The target was a DUF1273 domain-containing protein from Bacillota.

Target sequence: MKNMKRLNTCCFIGSCTEDRLSLFGEERPFLNNTELVIEESILYLIECFSVTNFLSGMDIGFEQYAAEVVLKKKKDYPQITLEGVLPYETHSVNWTEAQRDKYYSIMEKSDREIMMQCHYTWDCMTRRNLYMINQSKHIVFFNEGTGEVDRLILFSKAKGRNIIVINSEKEFNKGLIKNFLH

Starting antibody Fv, numbered sequentially along each chain: VH: EVQLVESGGGLVKPGGSLRLSCAASGFTFTRYLMNWVRQAPGKGLEWVGRILPKINGYPTDYAAPVKGRFTISRDDSKNTLYLQMNSLKSEDTAVYYCTTKIFSSLLNLRGDYWGQGTLVTVSS VL: QSVLTQPPSVSGAPGQRVTISCTGSSSNIGAGSAVYWYQQLPGTAPKLIIYGNSKRPSGVPDRFSASKSGPSASLAITGLQAEDEADYYCQSYDIIADRPLVFGTGTKVTVL

The two are predicted to dock like this:
């Protein structure tokens, strides 16, 4: 019975470098291709895999954006829930006021919060990510082509997880082409 | 417009083999899992199996009555889904559908799509 | 194997309301899996009329509605019309069996 929750749980994993943050949350008349792929992936998980529970580490960029999409989709899919999995108590302390306001808005609407530990340690982000992988049959990775996400993808494959990888370099190039072709 | 078109159905004797195809168009085929569903004459819908997309490495799953006898594959370069049916039995007689759900905001496609079906008859 | 149970038939006169039950288990509808409803007109492929327990795709009339409670779901058709005469199937996901398309036994709707 307790393993049943993992079977319908998806987590979001992927830190964004500063030059990729502009992919998310900008006011525009339409979504860019990365944002579209994230929304499509969430719908796919709900509709084709019966995912009802989503975990986000709430890192600025992809993880917060995916969380916002889940919150938006609750209107159409009232069975779905969002949980924040936070690496340590002061995770947001060095963020800008605008970034903290967005974070608080997301957390206020979330169904549950899980705090991994009180204080920063060098491995706290990895511990948070491993916890989420262990709780989730399904994982959406945002991969910028740098080391740590690649290792987590391999670990998740070895655990038999259902994986979606959003490759930011590939999706970025497609976004430029699609915007002009359509 | 999204289209799924099954072909390859026909009459076959018990123990025989048949290969069905599902030609897909109007969406990015390689991104989406595909299902086979069958319907025996006068009966209900029965899931046969699925194949996940390229990003997952094409894993397949099958319903118990067909496991070991049926094989699902896909050729993304031809936008085509396949069902290889071996060791056919009379209870495999059905109309076979390919089906998928598509979520492409860029193409303004969100829906549940089915082919027209292809009839497989397994009879002496 | 997993199947969702529906009545074999229901009937109503034009303008009336009919309902179709769909009973699952703790590993599919009862586990929180969404319920989908399909209409199948004679000689055609199934057509999705309800997704996500209660939502209608574009082009489906609002006289079709659905709800879910515990391991069970229900489709309602109000203002019954002749073109509603069809077979109706519920569908859900069974998370224990990892079966993406668990269908109901089907219900024939007859318009009197």
């Amino acid at each position: 019975m307790k393993n049943m929750k993992r079977l319908n749980t998806c987590c979001f994993i992927g830190s964004c470098t500063e030059d990729r943050l502009s992919l998310f949350g900008e006011e525009r008349p339409f979504l860019n291709n990365t944002e579209l792929v994230i929304e499509e992936s969430i719908l796919y998980l709900i509709e084709c895999f019966s995912v009802t529970n989503f975990l986000s580490g709430m890192d600025i960029g992809f993880e917060q954006y995916a969380a916002e999409v889940v919150l938006k989709k609750k209107k159409d899919y009232p069975q779905i829930t969002l949980e924040g999995v936070l690496p340590y108590e002061t995770h947001s302390v060095n963020w800008t006021e605008a970034q903290r306001d967005k974070y608080y808005s997301i957390m206020e609407k979330s169904d549950r919060e899980i705090m991994m530990q009180c204080h920063y340690t060098w491995d706290c982000m990895t511990r948070r990510n491993l916890y989420m992988i262990n709780q989730s049959k399904h994982i959406v990775f945002f991969n910028e082509g740098t080391g740590e996400v690649d290792r987590l993808i391999l670990f998740s494959k070895a655990k038999g997880r259902n994986i979606i990888v959003i490759n930011s370099e590939k999706e970025f190039n497609k976004g430029l082409i699609k915007n002009f072709l359509h | 417009e999204v289209q799924l078109v099954e072909s390859g159905g026909g009459l076959v004797k018990p123990g025989g083999s048949l290969r069905l195809s599902c030609a897909a168009s109007g969406f990015t085929f390689t991104r989406y899992l595909m299902n086979w569903v069958r319907q025996a004459p006068g009966k209900g819908l029965e899931w046969v199996g699925r194949i996940l997309p390229k990003i997952n490495g094409y894993p397949t799953d099958y319903a118990a009555p067909v496991k070991g006898r049926f094989t699902i594959s896909r050729d993304d370069s031809k936008n085509t889904l396949y069902l290889q049916m071996n060791s056919l039995k009379s209870e495999d007689t059905a109309v076979y559908y390919c089906t998928t759900k598509i979520f492409s905001s860029l193409l303004n496609l969100r829906g549940d799509y089915w082919g027209q079906g292809t009839l497989v008859t397994v009879s002496s | 194997q997993s199947v969702l149970t529906q009545p074999p038939s229901v009937s109503g006169a034009p303008g009336q309301r009919v309902t179709i039950s769909c009973t699952g288990s703790s590993s599919n509808i009862g586990a929180g899996s969404a319920v989908y409803w399909y209409q199948q007109l004679p000689g055609t492929a199934p057509k999705l009329i309800i997704y996500g327990n209660s939502k209608r795709p574009s082009g489906v009339p609002d006289r079709f509605s659905a709800s879910k409670s515990g391991p069970s779901a229900s489709l309602a058709i109000t203002g019954l019309q002749a073109e509603d005469e069809a077979d109706y199937y519920c569908q859900s996901y069974d998370i224990i069996a990892d079966r993406p398309l668990v269908f109901g036994t089907g219900t024939k709707v007859t318009v009197l």

All structures and binding outcomes here were computed, and none was measured in an assay.

## Candidate 1

The substitutions were heavy Asn56Gln and light Ala34Leu/Lys55Leu. In CDR-H2, Asn56 had hydrogen-bonded to target Asn162 and the Ile163 backbone. Ala34 had grazed target Ser50 and Gln79, while Lys55 had contacted Asp76 and the Lys75 backbone.

The combination was computed to be strongly favorable and became the parent. Gln56 kept both bonds and also reached target Tyr44 and Ile164. Leu34 packed against target Ile46 and Tyr77 and made a backbone bond to Ser50, while Leu55 stayed on Asp76. Longer reach and more buried surface probably helped, though the contributions were inseparable.

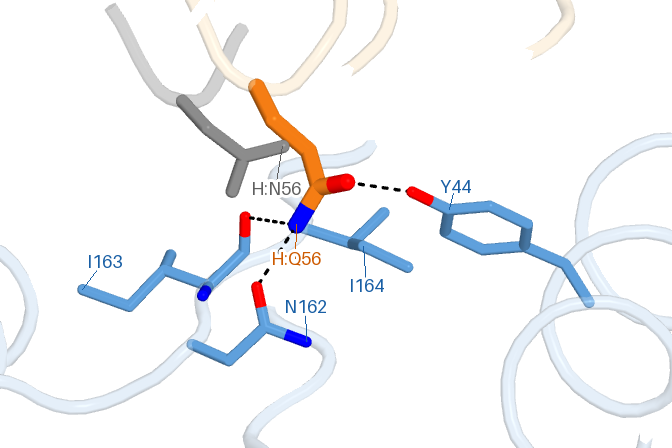
Heavy Asn56Gln (old side chain gray, new orange) with target Tyr44, Asn162, Ile163 and Ile164 (blue). Dashes in these pictures mark polar contacts in a single prediction; the text goes by what most predictions agree on, which may be fewer bonds.

## Candidate 2

Heavy Ile55Ser was paired with light Ile95Leu. Ile55 had only brushed target Ile164, Val165 and Phe180, whereas Ile95, in CDR-L3, had rested on target Met4 and Leu7.

The pair was computed to be favorable and was carried forward. Ser55 made no stable contact, and Leu95 lay against target Leu7 and Asn8. Leucine may have fitted this helix better, or serine may have suited an exposed position.

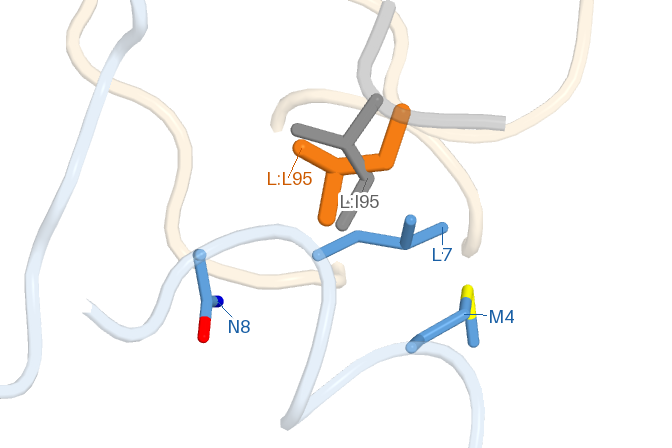
Light Ile95Leu with target Met4, Leu7 and Asn8.

## Candidate 3

Heavy Ser105Asp and light Tyr93Phe altered both CDR3 loops. Ser105 had made a backbone bond to target Glu40, and Tyr93 had covered target Cys48, Phe49 and Ser50.

The computed effect was neutral, so the parent stayed. Asp105 lost contact, but Phe93 preserved the packing, suggesting that the ring mattered more than its hydroxyl.

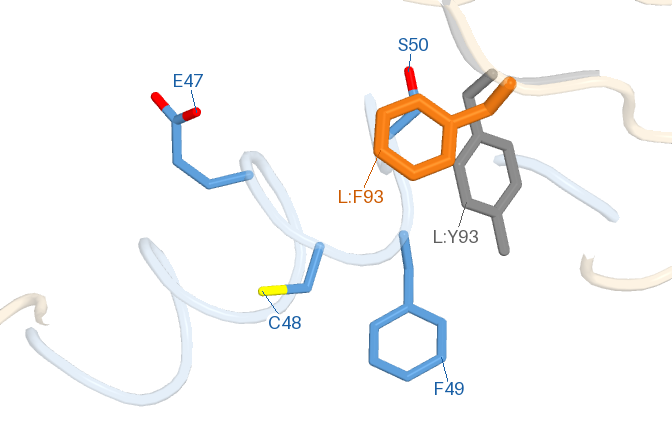
Light Tyr93Phe with target Glu47, Cys48, Phe49 and Ser50.

## Candidate 4

Heavy Gln56Asn/Leu107Gln came with light Gly32Asn. Gln56 had bridged target Tyr44, Asn162 and Ile163, Leu107 had lacked a steady partner, and Gly32 had skimmed target Thr52.

This set was computed to be unfavorable. Asn56 kept the hydrogen bonds but no longer packed on target Tyr44, Gln107 remained free, and Asn32 met target Gln79. Heavy Arg110 also lost its bonds to target Glu47 and Tyr77, so the cost may have been spread out.

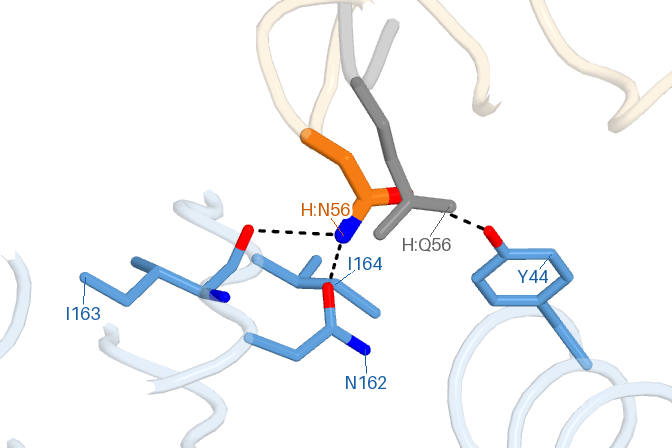
Heavy Gln56Asn with target Tyr44, Asn162, Ile163 and Ile164.

## Candidate 5

Heavy Leu52Ile joined light Tyr51Phe/Tyr93Trp. Leu52 and Tyr93 had shared target Phe49, and framework Tyr51 had leaned on target Tyr77.

The result was computed to be strongly unfavorable. Ile52 and Phe51 kept their partners, but Trp93 left target Phe49 and bonded to the Cys48 backbone. The larger indole may have disturbed the fit, since heavy Gln56 and light Leu34 also lost contacts.

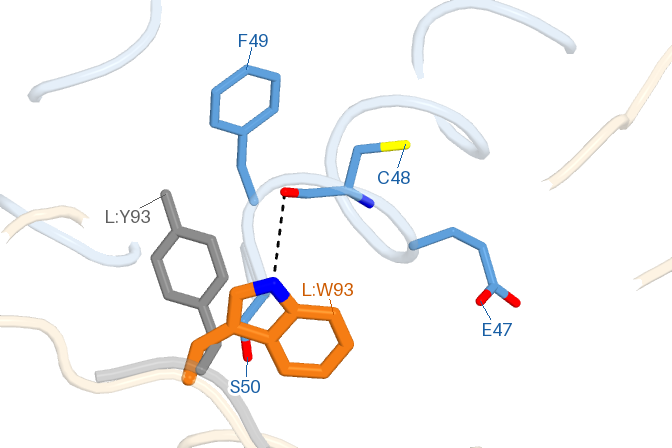
Light Tyr93Trp with target Glu47, Cys48, Phe49 and Ser50.

## Candidate 6

In light Tyr36Gly/Leu95Gln, the outgoing tyrosine had packed against and hydrogen-bonded to target Glu47, and the leucine had touched target Leu7 and Asn8.

These substitutions were computed to be neutral and were not kept. The pose shifted, and Gly36 lost contact. Gln95 retained the packing and bonded to the target's Ser50 backbone, while heavy Lys101 formed a salt bridge with target Glu47, perhaps compensating for the missing tyrosine.

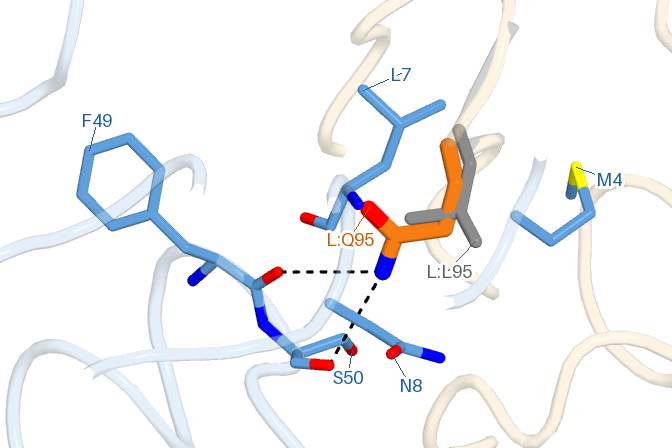
Light Leu95Gln with target Met4, Leu7, Asn8, Phe49 and Ser50.

## Candidate 7

Light Gly32Trp/Tyr93Arg replaced a glycine at the edge of target Thr52 and the ring covering target Cys48 to Ser50.

Together they were computed to be strongly unfavorable. The antibody moved, Trp32 found no partner, and Arg93 engaged target Glu47 and Tyr77. The new salt bridge apparently could not repay the lost aromatic packing and the contacts dropped elsewhere.

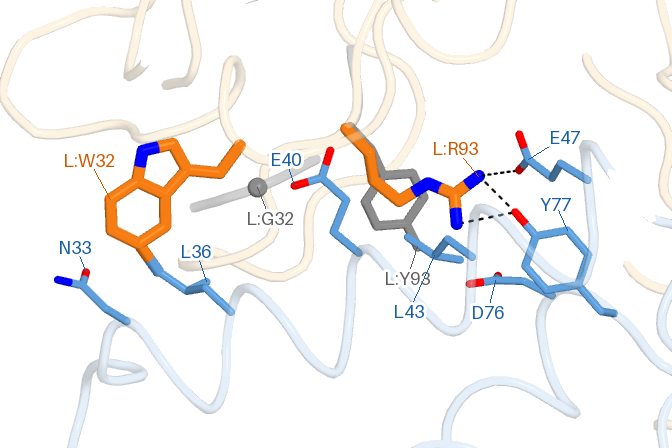
Light Tyr93Arg and Gly32Trp, with the parent overlaid on the new pose, beside target Glu40, Leu43, Glu47, Asp76 and Tyr77.

## Candidate 8

Heavy Ser104Pro/Leu106Asp/Arg110Leu lay entirely in CDR-H3. Ser104 had grazed target Glu40, Leu106 had packed on target Phe180 and Leu181, and Arg110 had bonded to target Glu47 and Tyr77.

The new loop was computed to be strongly unfavorable. In a shifted pose, Pro104 remained marginal, Asp106 lost contact, and Leu110 merely rested on target Glu47. Removing a positive charge and adding a negative one probably suited this acidic helix poorly.

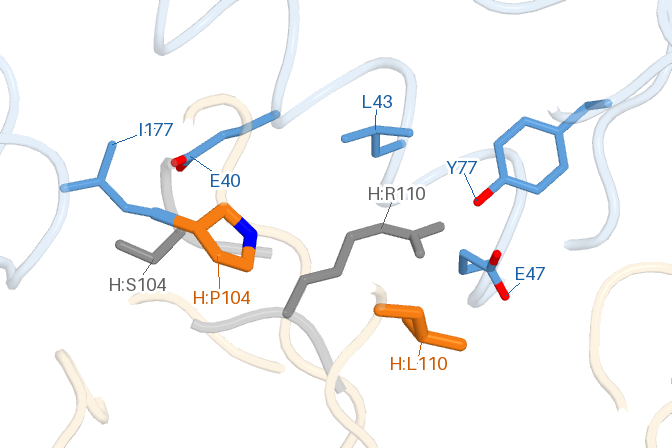
Heavy Arg110Leu and Ser104Pro with target Glu40, Leu43, Glu47 and Tyr77.

## Candidate 9

Heavy Pro53Tyr and light Leu55Pro changed both CDR2 loops. Pro53 had made glancing contact with target Tyr44, and Leu55 had sat on target Asp76.

The exchange was computed to be strongly unfavorable. Tyr53 packed on target Tyr44, but heavy Gln56 lost its bond to that residue, and Pro55 disengaged. Removing one proline and introducing another may have reshaped both loops.

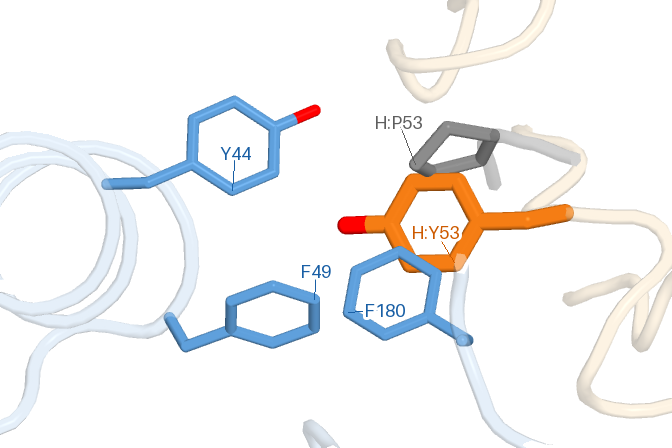
Heavy Pro53Tyr with target Tyr44, Phe49 and Phe180.

## Candidate 10

Heavy Arg31Lys/Gln56Asn shortened two side chains. Arg31, in CDR-H1, had paired with target Glu40 and packed on Phe180, while Gln56 had linked target Tyr44 to the Asn162 strand.

This pairing was computed to be unfavorable. Lys31 kept the salt bridge without the packing, and Asn56 scarcely reached the strand. The likeliest cause was heavy Gln56Asn, which was shared with candidate 4.

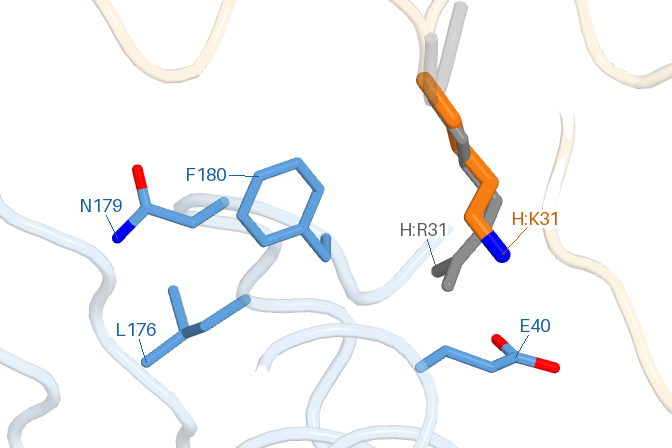
Heavy Arg31Lys with target Glu40, Leu176, Asn179 and Phe180.

## Candidate 11

Heavy Leu52Asn/Gln56Thr was combined with light Leu55Lys. The old residues had contacted, respectively, target Phe49, the Tyr44 and Asn162 region, and Asp76.

The computed effect was strongly unfavorable. Lys55 still lay on target Asp76, but Asn52 and Thr56 hardly touched the target. CDR-H2 had lost both nonpolar packing and hydrogen bonds, which plausibly explained the drop.

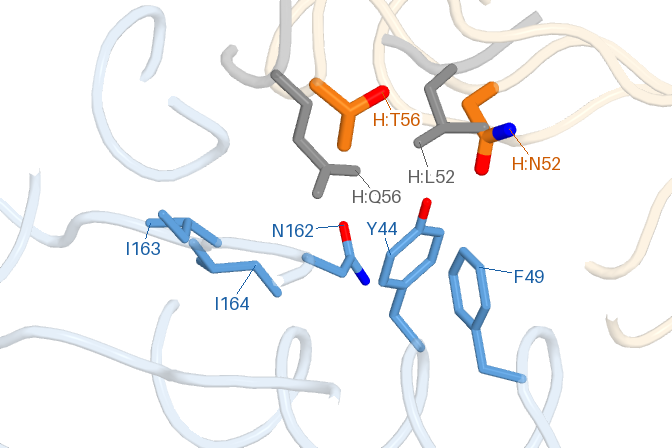
Heavy Gln56Thr and Leu52Asn with target Tyr44, Phe49, Asn162 and Ile163.

## Candidate 12

Heavy Arg110Gly and light Leu95Asp removed the arginine bonded to target Glu47 and Tyr77 and the leucine lying on target Leu7 and Asn8.

The candidate was computed to be strongly unfavorable. No reliable pose emerged, so contacts could not explain the result. Losing the arginine and placing a carboxylate beside a hydrophobic patch were both plausible costs.

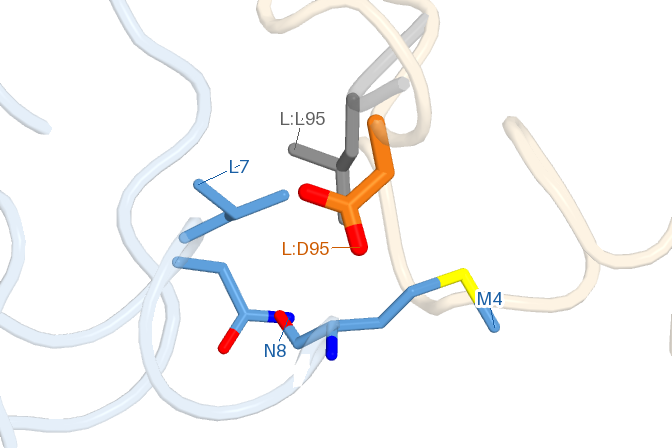
Light Leu95Asp, overlaid on the parent's pose, with target Met4, Leu7 and Asn8.

## Candidate 13

With heavy Arg31Ile/Gln56Asp/Leu106Arg, the contacts at stake were Arg31 with target Glu40 and Phe180, Gln56 with target Tyr44, Asn162 and Ile163, and Leu106 with target Phe180 and Leu181.

The three were computed to be unfavorable. Ile31 disengaged, Asp56 only brushed target Tyr44, and Arg106 reached target Asn33 and Leu36. Aspartate, shorter than glutamine and lacking its amide donor, probably could not sustain the bonds to the strand.

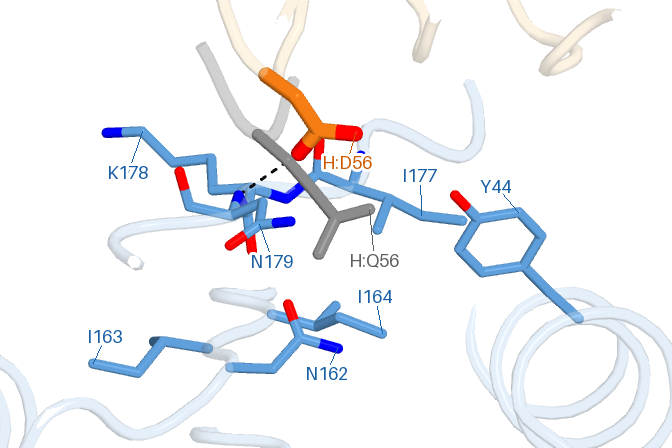
Heavy Gln56Asp with target Tyr44, Asn162, Ile163 and Ile164.

## Candidate 14

Heavy Arg31Met/Leu52Phe replaced the arginine on target Glu40 and Phe180 and the leucine on target Phe49.

The pair was computed to be favorable and became the parent. Met31 only grazed target Glu40, while Phe52 packed on target Phe49. Heavy Lys101 took over the salt bridge to target Glu47 from heavy Arg110. Ring-to-ring packing was an attractive explanation, although neither substitution was tried alone.

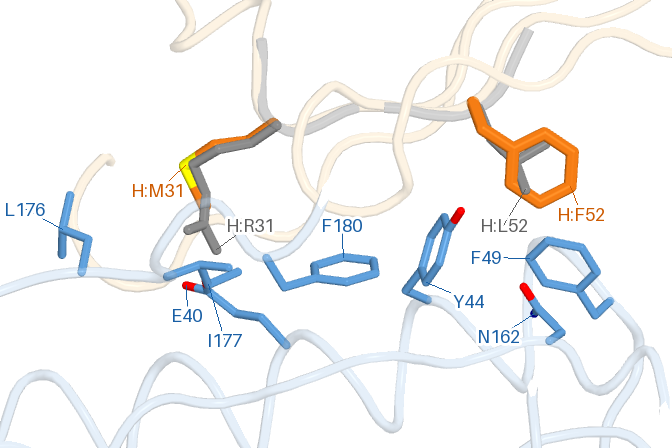
Heavy Leu52Phe and Arg31Met with target Glu40, Tyr44 and Phe49.

## The resulting design

Candidate 14 was the best overall, carrying heavy Arg31Met/Leu52Phe/Ile55Ser/Asn56Gln and light Ala34Leu/Lys55Leu/Ile95Leu. Its predicted binding was far better than that of the start, with a confidently modelled interface.

Its sequence: VH: EVQLVESGGGLVKPGGSLRLSCAASGFTFTMYLMNWVRQAPGKGLEWVGRIFPKSQGYPTDYAAPVKGRFTISRDDSKNTLYLQMNSLKSEDTAVYYCTTKIFSSLLNLRGDYWGQGTLVTVSS VL: QSVLTQPPSVSGAPGQRVTISCTGSSSNIGAGSLVYWYQQLPGTAPKLIIYGNSLRPSGVPDRFSASKSGPSASLAITGLQAEDEADYYCQSYDLIADRPLVFGTGTKVTVL

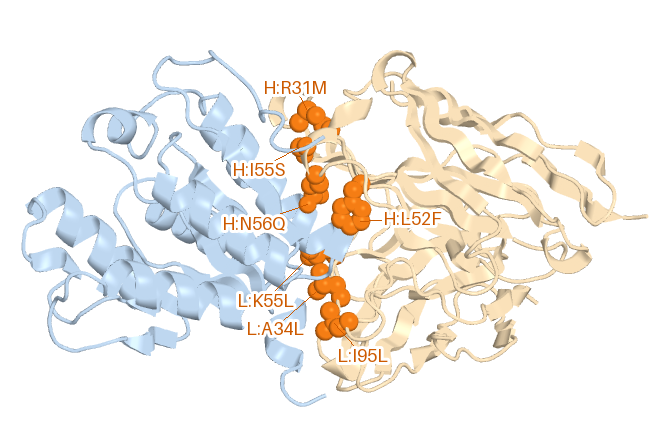
The whole complex, with the target pale blue, the binder pale orange and the substituted side chains as orange spheres.

## What the target wanted

The predictions favored nonpolar cover over the target's Leu43 to Ser50 stretch. Heavy Phe103 lay along the helix, while heavy Leu33, heavy Phe52 and light Tyr93 surrounded target Phe49. Light 93 appeared to need a single aromatic ring. Light Leu34 on target Ile46 and light Leu95 on the N-terminal helix extended the packing, though glutamine was tolerated at light 95.

Among polar contacts, the predictions favored glutamine at heavy 56, linking target Tyr44, Asn162 and Ile163. They also favored positive charge from heavy Lys101 and Arg110 near target Glu47 and Asp76, whereas the salt bridge from heavy 31 was dispensable.

Because substitutions always came in groups, the cautions remained inferences. The predictions argued against shortening heavy 56, removing heavy Arg110, making heavy 52 small and polar, placing tryptophan or arginine at light 93, and putting aspartate at light 95 or heavy 106.